A minibinder against a prevent-host-death protein

The target, a prevent-host-death protein from Actinomycetota: MSATERLFLSSDLASKRREVLASARTATAVIRDIDGFTLALVPKRDLDLLIEARSMLLAFLTADGAASSHASTASAFGAFAWMASLDEEDRQECLTDLREGLMLLAAGDDAPLHEAIREWSATSRQLADPTRRDILLGTPCADEFVSVEPPV

The starting binder, of 73 residues: SHLMTFDEAIGLIQKVWGEYKDNPELSIAVAEREEGFFIRVRNGENVFIFFVEKDPDLVENVLKRVLRKLVES

Predicted complex (target, then binder):
Amino acid sequence: MSATERLFLSSDLASKRREVLASARTATAVIRDIDGFTLALVPKRDLDLLIEARSMLLAFLTADGAASSHASTASAFGAFAWMASLDEEDRQECLTDLREGLMLLAAGDDAPLHEAIREWSATSRQLADPTRRDILLGTPCADEFVSVEPPV
Amino acid sequence: SHLMTFDEAIGLIQKVWGEYKDNPELSIAVAEREEGFFIRVRNGENVFIFFVEKDPDLVENVLKRVLRKLVES
Repeated sequence: MSATERLFLSSDLASKRREVLASARTATAVIRDIDGFTLALVPKRDLDLLIEARSMLLAFLTADGAASSHASTASAFGAFAWMASLDEEDRQECLTDLREGLMLLAAGDDAPLHEAIREWSATSRQLADPTRRDILLGTPCADEFVSVEPPV
Repeated sequence: SHLMTFDEAIGLIQKVWGEYKDNPELSIAVAEREEGFFIRVRNGENVFIFFVEKDPDLVENVLKRVLRKLVES
């Protein structure tokens, strides 16, 4: 039996329930209805990763296109609107990290992409408007800073 | 999860600063808040102050990118 998928009838959901679920845990259980319509049971994590990968691919292509056309408006970058605040060098490094994260997401590891988004969005916030951010956060007086000893 | 302490932030800053240890005009200082750290980076007459949450990955990566801009550009 192929490890990729197994075909079941809709009546098998009642009569072969354990076999259907076992197939779905390790591969794909395909259910054929009486009218020829087909459904698939898959591990939810695999489905969630595929849905996320599709969404992130569109977001990446939108942002990559905006960077290539040298867009300056946040809306041109779509889901990554914060990239508009990055200069050209940072945009390219960010896109490289996002592309690598997207490839790993497609391979089933979503952590690198999410960390890249978190870190680059934080970087963008700090570089975009440091004077306004400093005012809003209540920037410390000079005497509140503790000097770090230089490394040897 | 674990919030980064002030002493841990000092150590991490020193680690990142190590790539620039031959720059005598570079100095870094830190002020702690409940929500995070203000980090002041000085390279000669250029000064940049930014804020990061108490998360080692954010402190390390944001500081690296700020130093790249302030020192290497």

The site combines a helical surface of the target, around Arg118 to Leu127, with the extended chain that follows, ending in Phe145 to Val152. The binder offers two helices and three strands. Residues numbered above 73 belong to the target, and all others named here belong to the binder. All structures are computed, and their consequences for binding are estimates that no experiment has checked.

Each variant is compared with the reference, the best design up to that point. Substitutions are carried forward only when a variant becomes the reference.

1. Aspartate in place of Glu53, tyrosine in place of Asp57 and glycine in place of Asn61 are together predicted to be neutral. Tyr57 removes a negative charge near the target's Glu115 and Glu119 and rests against the latter, while Asp53 gains a salt bridge to Arg133. However, Gly61 cannot keep the hydrogen bond to Glu119, and Asp55 loses its bridge to Arg118. Gains and losses may cancel.

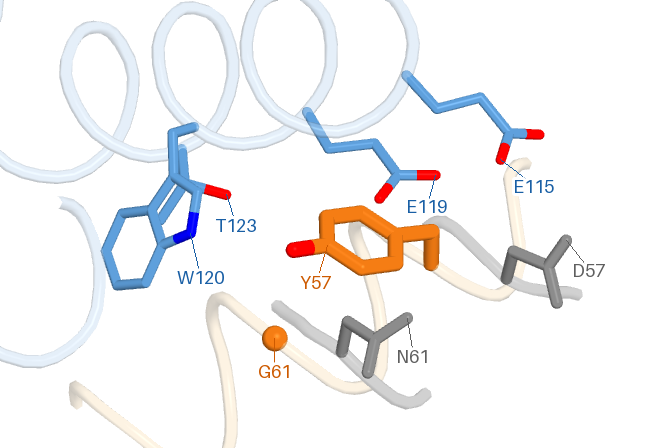
Tyrosine for Asp57 and glycine for Asn61 near Glu115, Glu119, Trp120 and Thr123, with old side chains gray, new ones orange and target residues blue. Each close-up shows one of several predicted models, with close polar atoms joined by dashes; only those that persist from model to model count as bonds in the text.

2. With leucine in place of Trp17 and histidine in place of Phe38, predicted affinity is about the same. Leu17, in the first helix, keeps Pro150 but lets go of Val148 and Pro151. His38, in the second strand, keeps Pro140 and Phe145 but loses Leu137 and Thr139. Gln14 picks up Glu149 and Pro151, perhaps compensating for the smaller side chains.

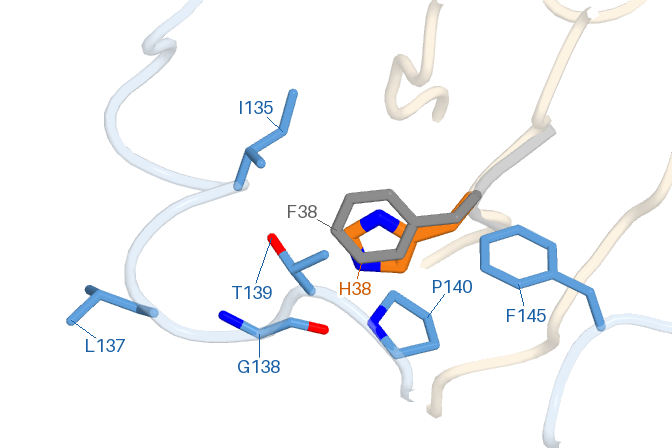
Histidine for Phe38, with the target's Ile135, Leu137, Pro140 and Phe145.

3. Threonine in place of Phe50 and tyrosine in place of Phe51, both in the third strand, leave expected binding essentially unchanged. Phe50 only grazes the target's Gln126, so its ring apparently has little to lose in this arrangement. Tyr51 stays against Leu137, though the contact with Arg133 and a backbone hydrogen bond to Gln126 disappear.

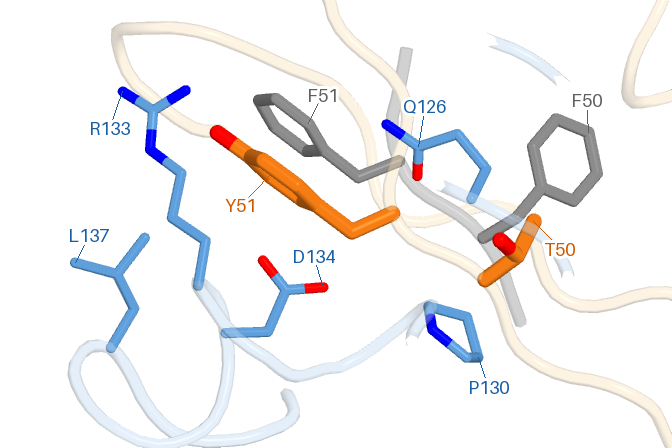
Threonine for Phe50 and tyrosine for Phe51, near Gln126, Pro130, Arg133 and Leu137.

4. Histidine in place of Phe38, now with threonine in place of Val59, is predicted to be beneficial, and this variant becomes the reference. His38 again keeps only Pro140 and Phe145, residue 59 makes no lasting contact in either form, and Arg68 loses its salt bridge to Glu93. The contacts do not explain the gain, and neither substitution can be credited alone.

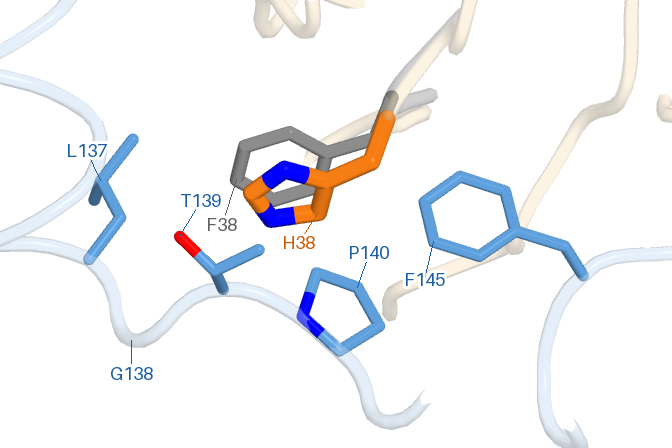
Histidine for Phe38 beside the target segment Leu137 to Pro140 and Phe145.

5. A variant with isoleucine in place of Asp55, tyrosine in place of Leu58 and alanine in place of Asn61 is much less likely to bind, by the model. The salt bridge from the loop's residue 55 to Arg118 is lost, as is the hydrogen bond from residue 61 to Thr123. Tyr58 trades Thr123 for Arg118. The binder settles differently, and Ala31, Arg33 and His38 all leave Pro140, so the disturbance reaches well beyond the substituted residues.

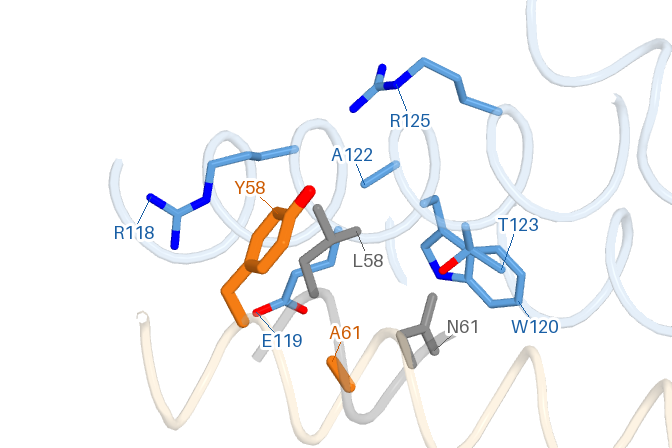
Tyrosine for Leu58 and alanine for Asn61, facing Arg118, Glu119, Ala122 and Thr123.

6. Glutamate in place of Arg33 and glutamine in place of Arg65 are expected to hurt. In the first strand, a salt bridge to the target's Glu144 becomes an encounter of like charges. In the second helix, Gln65 still lies against Trp120, but offers only a hydrogen bond to Glu93 where arginine bridged to both Asp90 and Glu93. Both changes remove positive charge opposite acidic residues, and either could account for the decline.

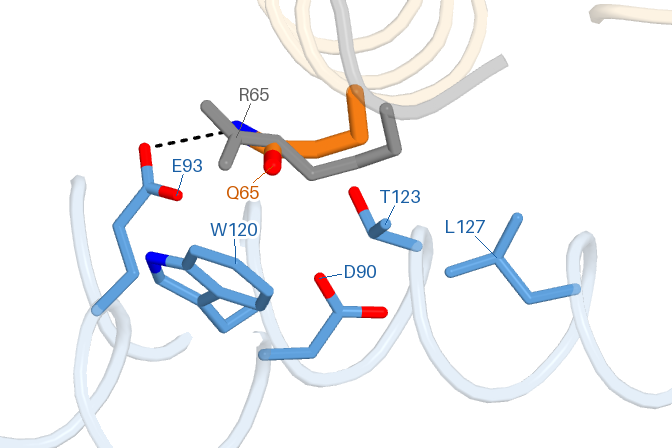
Glutamine for Arg65, with Asp90, Glu93, Trp120, Thr123 and Leu127.

7. Predicted affinity is far lower with methionine in place of Ala29 and tyrosine in place of Leu58. Met29 extends beyond the target's Phe145 to Val146 and Ser147, and Tyr58 exchanges Thr123 for Glu119. Residue 29 lies between Ile28 and Val30, whose backbones pair with the target, so added bulk may strain that pairing. Tyr58 is also suspect, since it appears in variant 5.

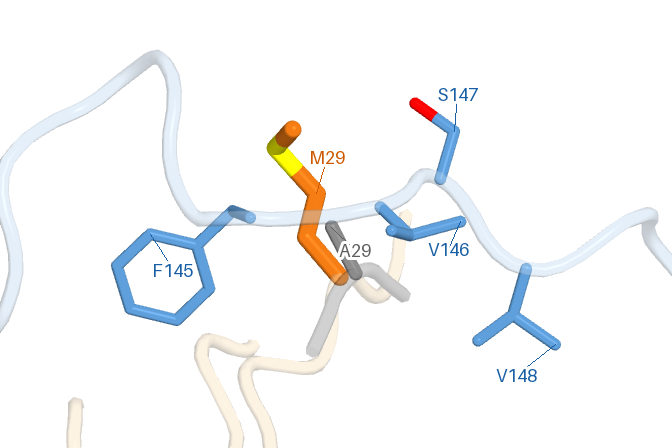
Methionine for Ala29 alongside the target's Phe145 to Val148.

8. Glutamine in place of Trp17, methionine in place of Arg40 and glutamate in place of Asp55 are expected to help, giving a new reference. Gln17 retains only Pro150, Met40 keeps Phe145, and Glu55 gives up the bridge to Arg118. The binder repositions, losing contacts with Pro140, while Ile49 reaches Ile135, Asp57 pairs with Arg125 and Thr59 forms a hydrogen bond to Glu119. The benefit may come from this new seating more than from any one side chain.

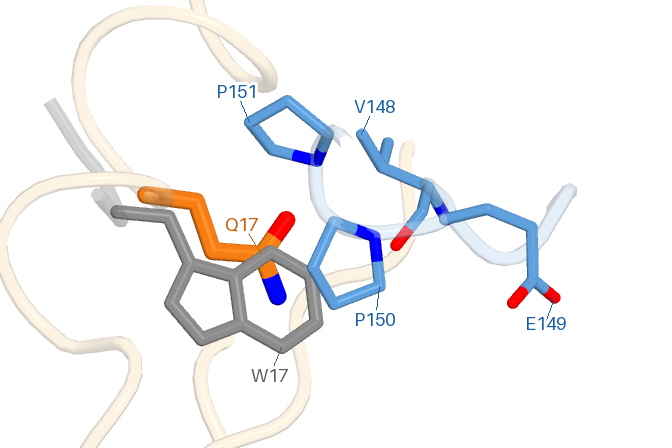
Glutamine for Trp17 beside the target's Val148 to Pro151.

9. Tryptophan in place of Pro56 and alanine in place of Val62 are predicted to be strongly deleterious. Trp56 leans on Arg125, but the loop's backbone hydrogen bond to Arg118 is gone. Val62, in the second helix, sits against Glu119 and Ala122, whereas alanine only skims the target helix. A poorly filled space at 62, a reshaped loop, or both may be responsible.

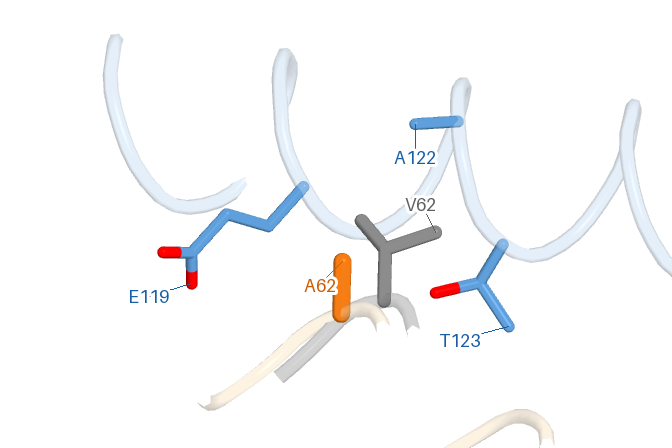
Alanine for Val62 opposite Glu119, Ala122 and Thr123.

10. With leucine in place of Phe48 and histidine in place of Val62, the binder is far less likely to bind, by the model. No reliable arrangement of the complex emerges, so new contacts cannot be described. Phe48 has no lasting target contact in the reference, though it could support the binder's fold. Histidine may be too large and polar for the space valine occupies.

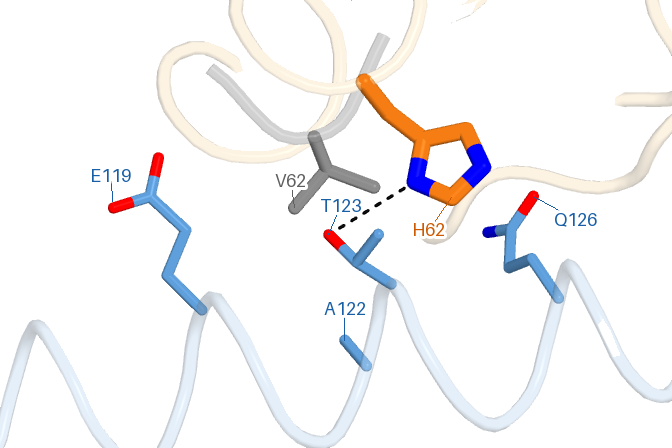
Histidine for Val62, with Glu119, Ala122, Thr123 and Gln126.

11. Glutamine in place of both Val52 and Val62 lowers predicted affinity. Each glutamine forms a hydrogen bond to the target's Gln126, but Phe51 loses its own backbone bond to that residue. Gln62 also leaves Glu119, Ile49 leaves Ile135, and Asp57 loses Arg125. The new polar contacts seem not to repay these losses. Together with variants 9 and 10, this suggests that a compact, branched hydrophobe suits position 62.

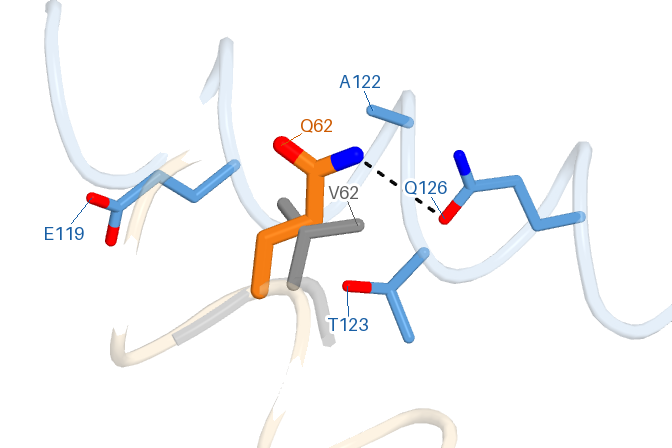
Glutamine for Val62 near Glu119, Ala122, Thr123 and Gln126.

12. The combination of glutamine in place of Met40 and isoleucine in place of Pro56 is predicted to be neutral. Gln40 lies against Phe145, as arginine and methionine do, suggesting that a long side chain serves whatever its tip. Ile56 loses the backbone bond to Arg118, while Ala31, Arg33 and His38 regain Pro140. Proline thus appears dispensable, which points to Ala62 or the bulk of tryptophan as the trouble in variant 9.

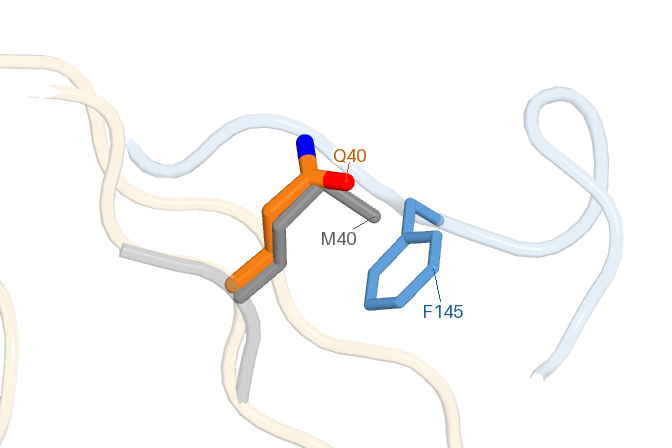
Glutamine for Met40 beside the target's Phe145.

13. Arginine in place of Lys21 and leucine in place of Ile39 give a much higher predicted affinity, and the variant becomes the reference. Arg21, in a loop, just reaches Pro151 and Val152, and residue 39 only brushes Phe145 before and after. The larger changes lie elsewhere: Gln17 now rests on Val148 and bonds to its backbone, and Val47 pairs backbone to backbone with Leu136. These conservative substitutions may act indirectly, letting the third strand align with the target, but their shares cannot be separated.

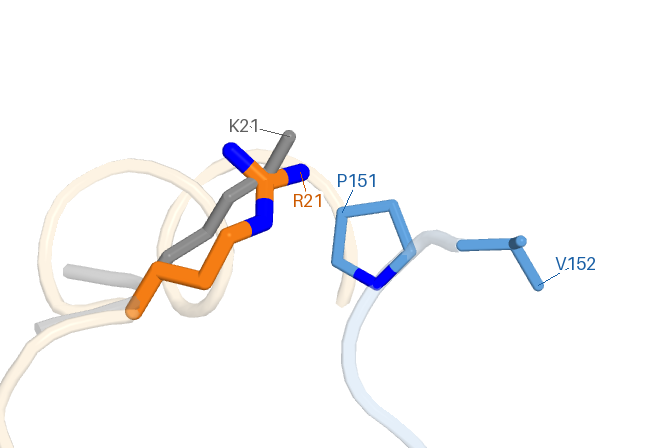
Arginine for Lys21 near the target's Pro151 and Val152.

14. Leucine in place of Ala29 and arginine in place of Glu32 are expected to hurt badly. Residue 32 stays clear of the target in both forms. Leu29, like methionine earlier, spreads across Phe145, Val146 and Ser147, while Ile10 and Gln17 lose Val148 and Met40 loses Pro140. The repeated pattern suggests that a large residue at 29 wedges neighboring contacts apart.

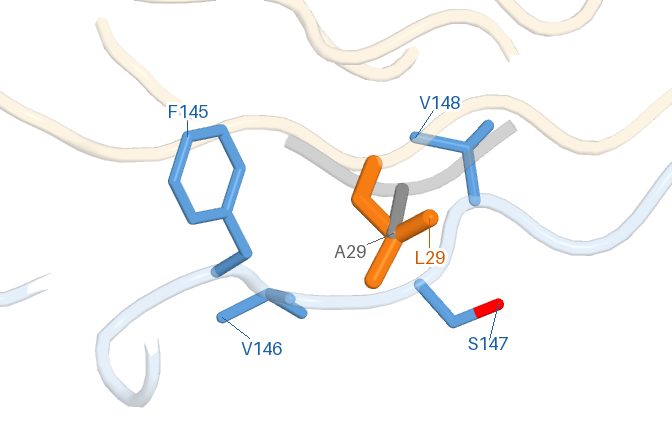
Leucine for Ala29 alongside Phe145, Val146, Ser147 and Val148.

15. Tryptophan in place of Ile28 and leucine in place of Asp57 cause a large fall in predicted affinity. Trp28 preserves the backbone bond to Val148. Leu57 contacts Ala122 but forfeits salt bridges to Arg118 and Arg125, and Val47 comes away from Leu136. Aspartate is replaceable in variant 1, where it faces acidic residues; here it faces arginines and probably matters more. The bulk of Trp28 may also contribute.

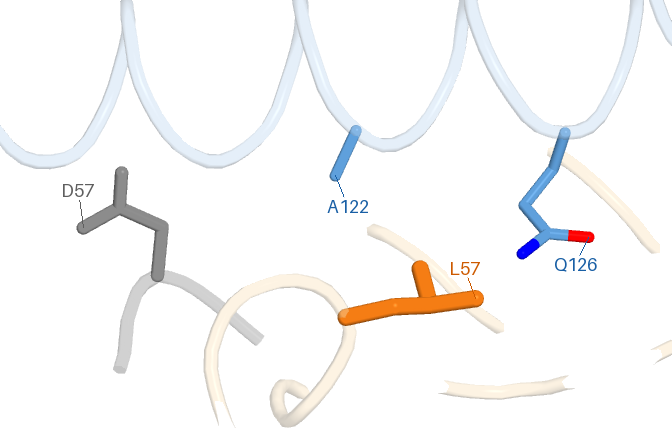
Leucine for Asp57 with Ala122 and Gln126, the old binder superimposed on the new pose.

16. Lysine in place of Arg33 with glycine in place of Phe50 is predicted to be highly deleterious. Lys33 maintains the salt bridge to Glu144. Phe50, marginal in variant 3, now lies against Arg132 and Arg133, and glycine abandons both; Gln17 also loses Val148. Glycine is the likelier cause, since it removes a broad contact surface and tends to destabilize strands, although it is not tested alone.

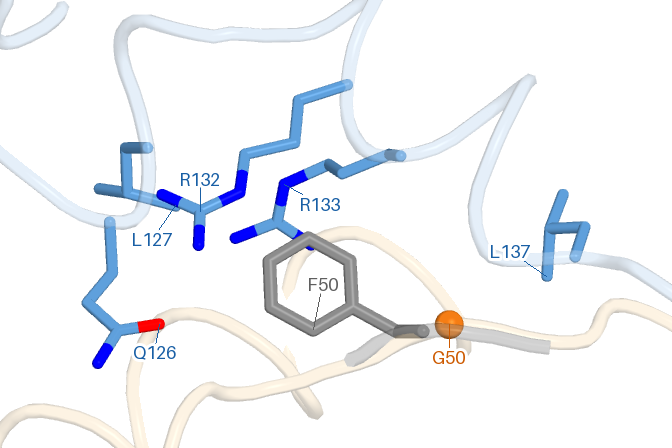
Glycine for Phe50, with Gln126, Leu127, Arg132, Arg133 and Leu137.

17. By the model, binding is much less likely with isoleucine in place of Phe48 and aspartate in place of Glu53. The complex cannot be placed with any certainty. In the reference, Phe48 covers Arg133 and Ile135, while Glu53 bridges to Arg132 and makes a backbone bond to Gln126. Shorter side chains may fail to reach these partners, even though Asp53 is tolerated in the earlier arrangement of variant 1.

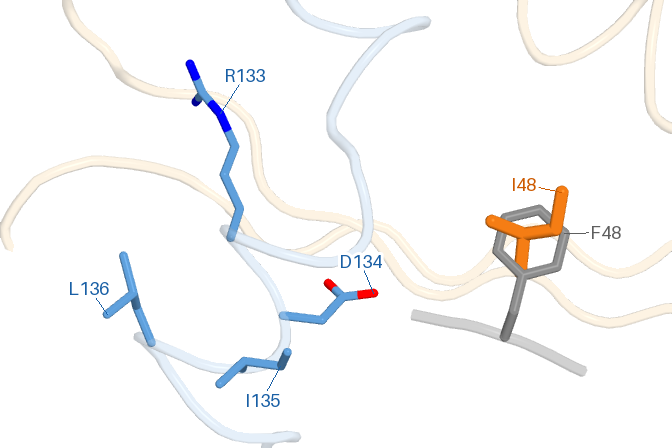
Isoleucine for Phe48, with the target's Arg133 to Leu136.

18. Serine in place of Arg42, leucine in place of Phe48 and glutamine in place of Ile49 sharply reduce predicted affinity. Ser42 loses only a glancing contact with Pro140. Leu48, however, leaves Arg133 and Ile135, and Gln49 loses both the backbone bond to Asp134 and the close fit against Leu136. Val47 also unpairs from Leu136. The third strand appears to come loose, plausibly because its hydrophobic side chains help hold it in register.

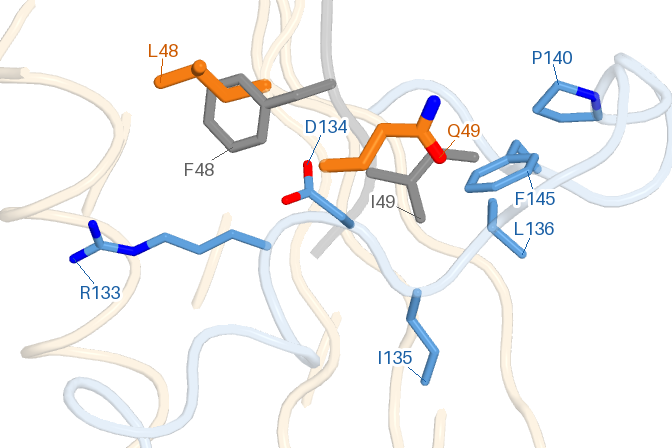
Leucine for Phe48 and glutamine for Ile49, with Arg133 to Leu136, Pro140 and Phe145.

The best design overall is variant 13, whose predicted affinity is far higher than that of the starting binder and whose interface is modeled with confidence. It carries Gln17, Arg21, His38, Leu39, Met40, Glu55 and Thr59.

Its sequence: SHLMTFDEAIGLIQKVQGEYRDNPELSIAVAEREEGFHLMVRNGENVFIFFVEKEPDLTENVLKRVLRKLVES

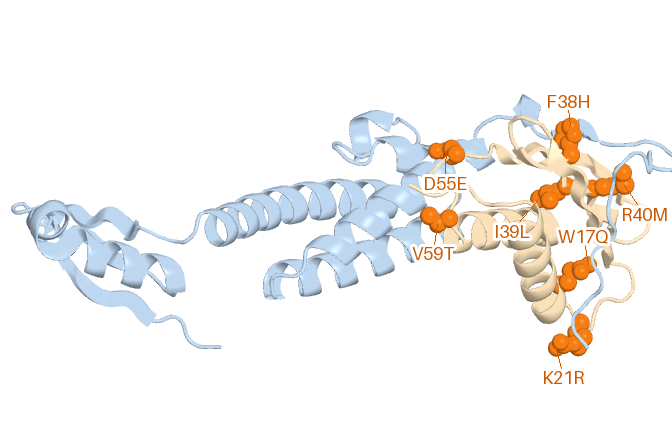
The final complex, with the target pale blue, the binder pale orange and side chains that differ from the start as orange spheres.

The predictions favor a binder that pairs its backbone with two stretches of this target. Ile28 and Val30 bond to the target's Val148 and Val146, whose side chains are covered by the hydrophobic Phe6, Ile10 and Ile13. Gln14 and Gln17 add hydrogen bonds to the target backbone nearby. The target's Phe145 is met by a small residue at 29 and a long one at 40. Along the second stretch, Val47, Ile49 and Phe51 pair with Leu136, Asp134 and Arg132, with aromatic rings at 48 and 50 lying against Arg133 and its neighbors.

On the target's helical surface, the predictions favor valine at 62, hydrogen-bonding side chains at 59 and 61 toward Glu119, and complementary charges. Acidic residues at 53, 55 and 57 face Arg132, Arg125 and Arg118, while basic residues at 65 and 69 face the target's acidic patch. A further positive charge at 33 meets Glu144.

The changes to avoid, each inferred from variants with several substitutions, are bulk at 29, tyrosine at 58, loss of the ring at 48, glycine at 50, a smaller or more polar residue at 62, and removal or reversal of charges that have an opposite partner on the target.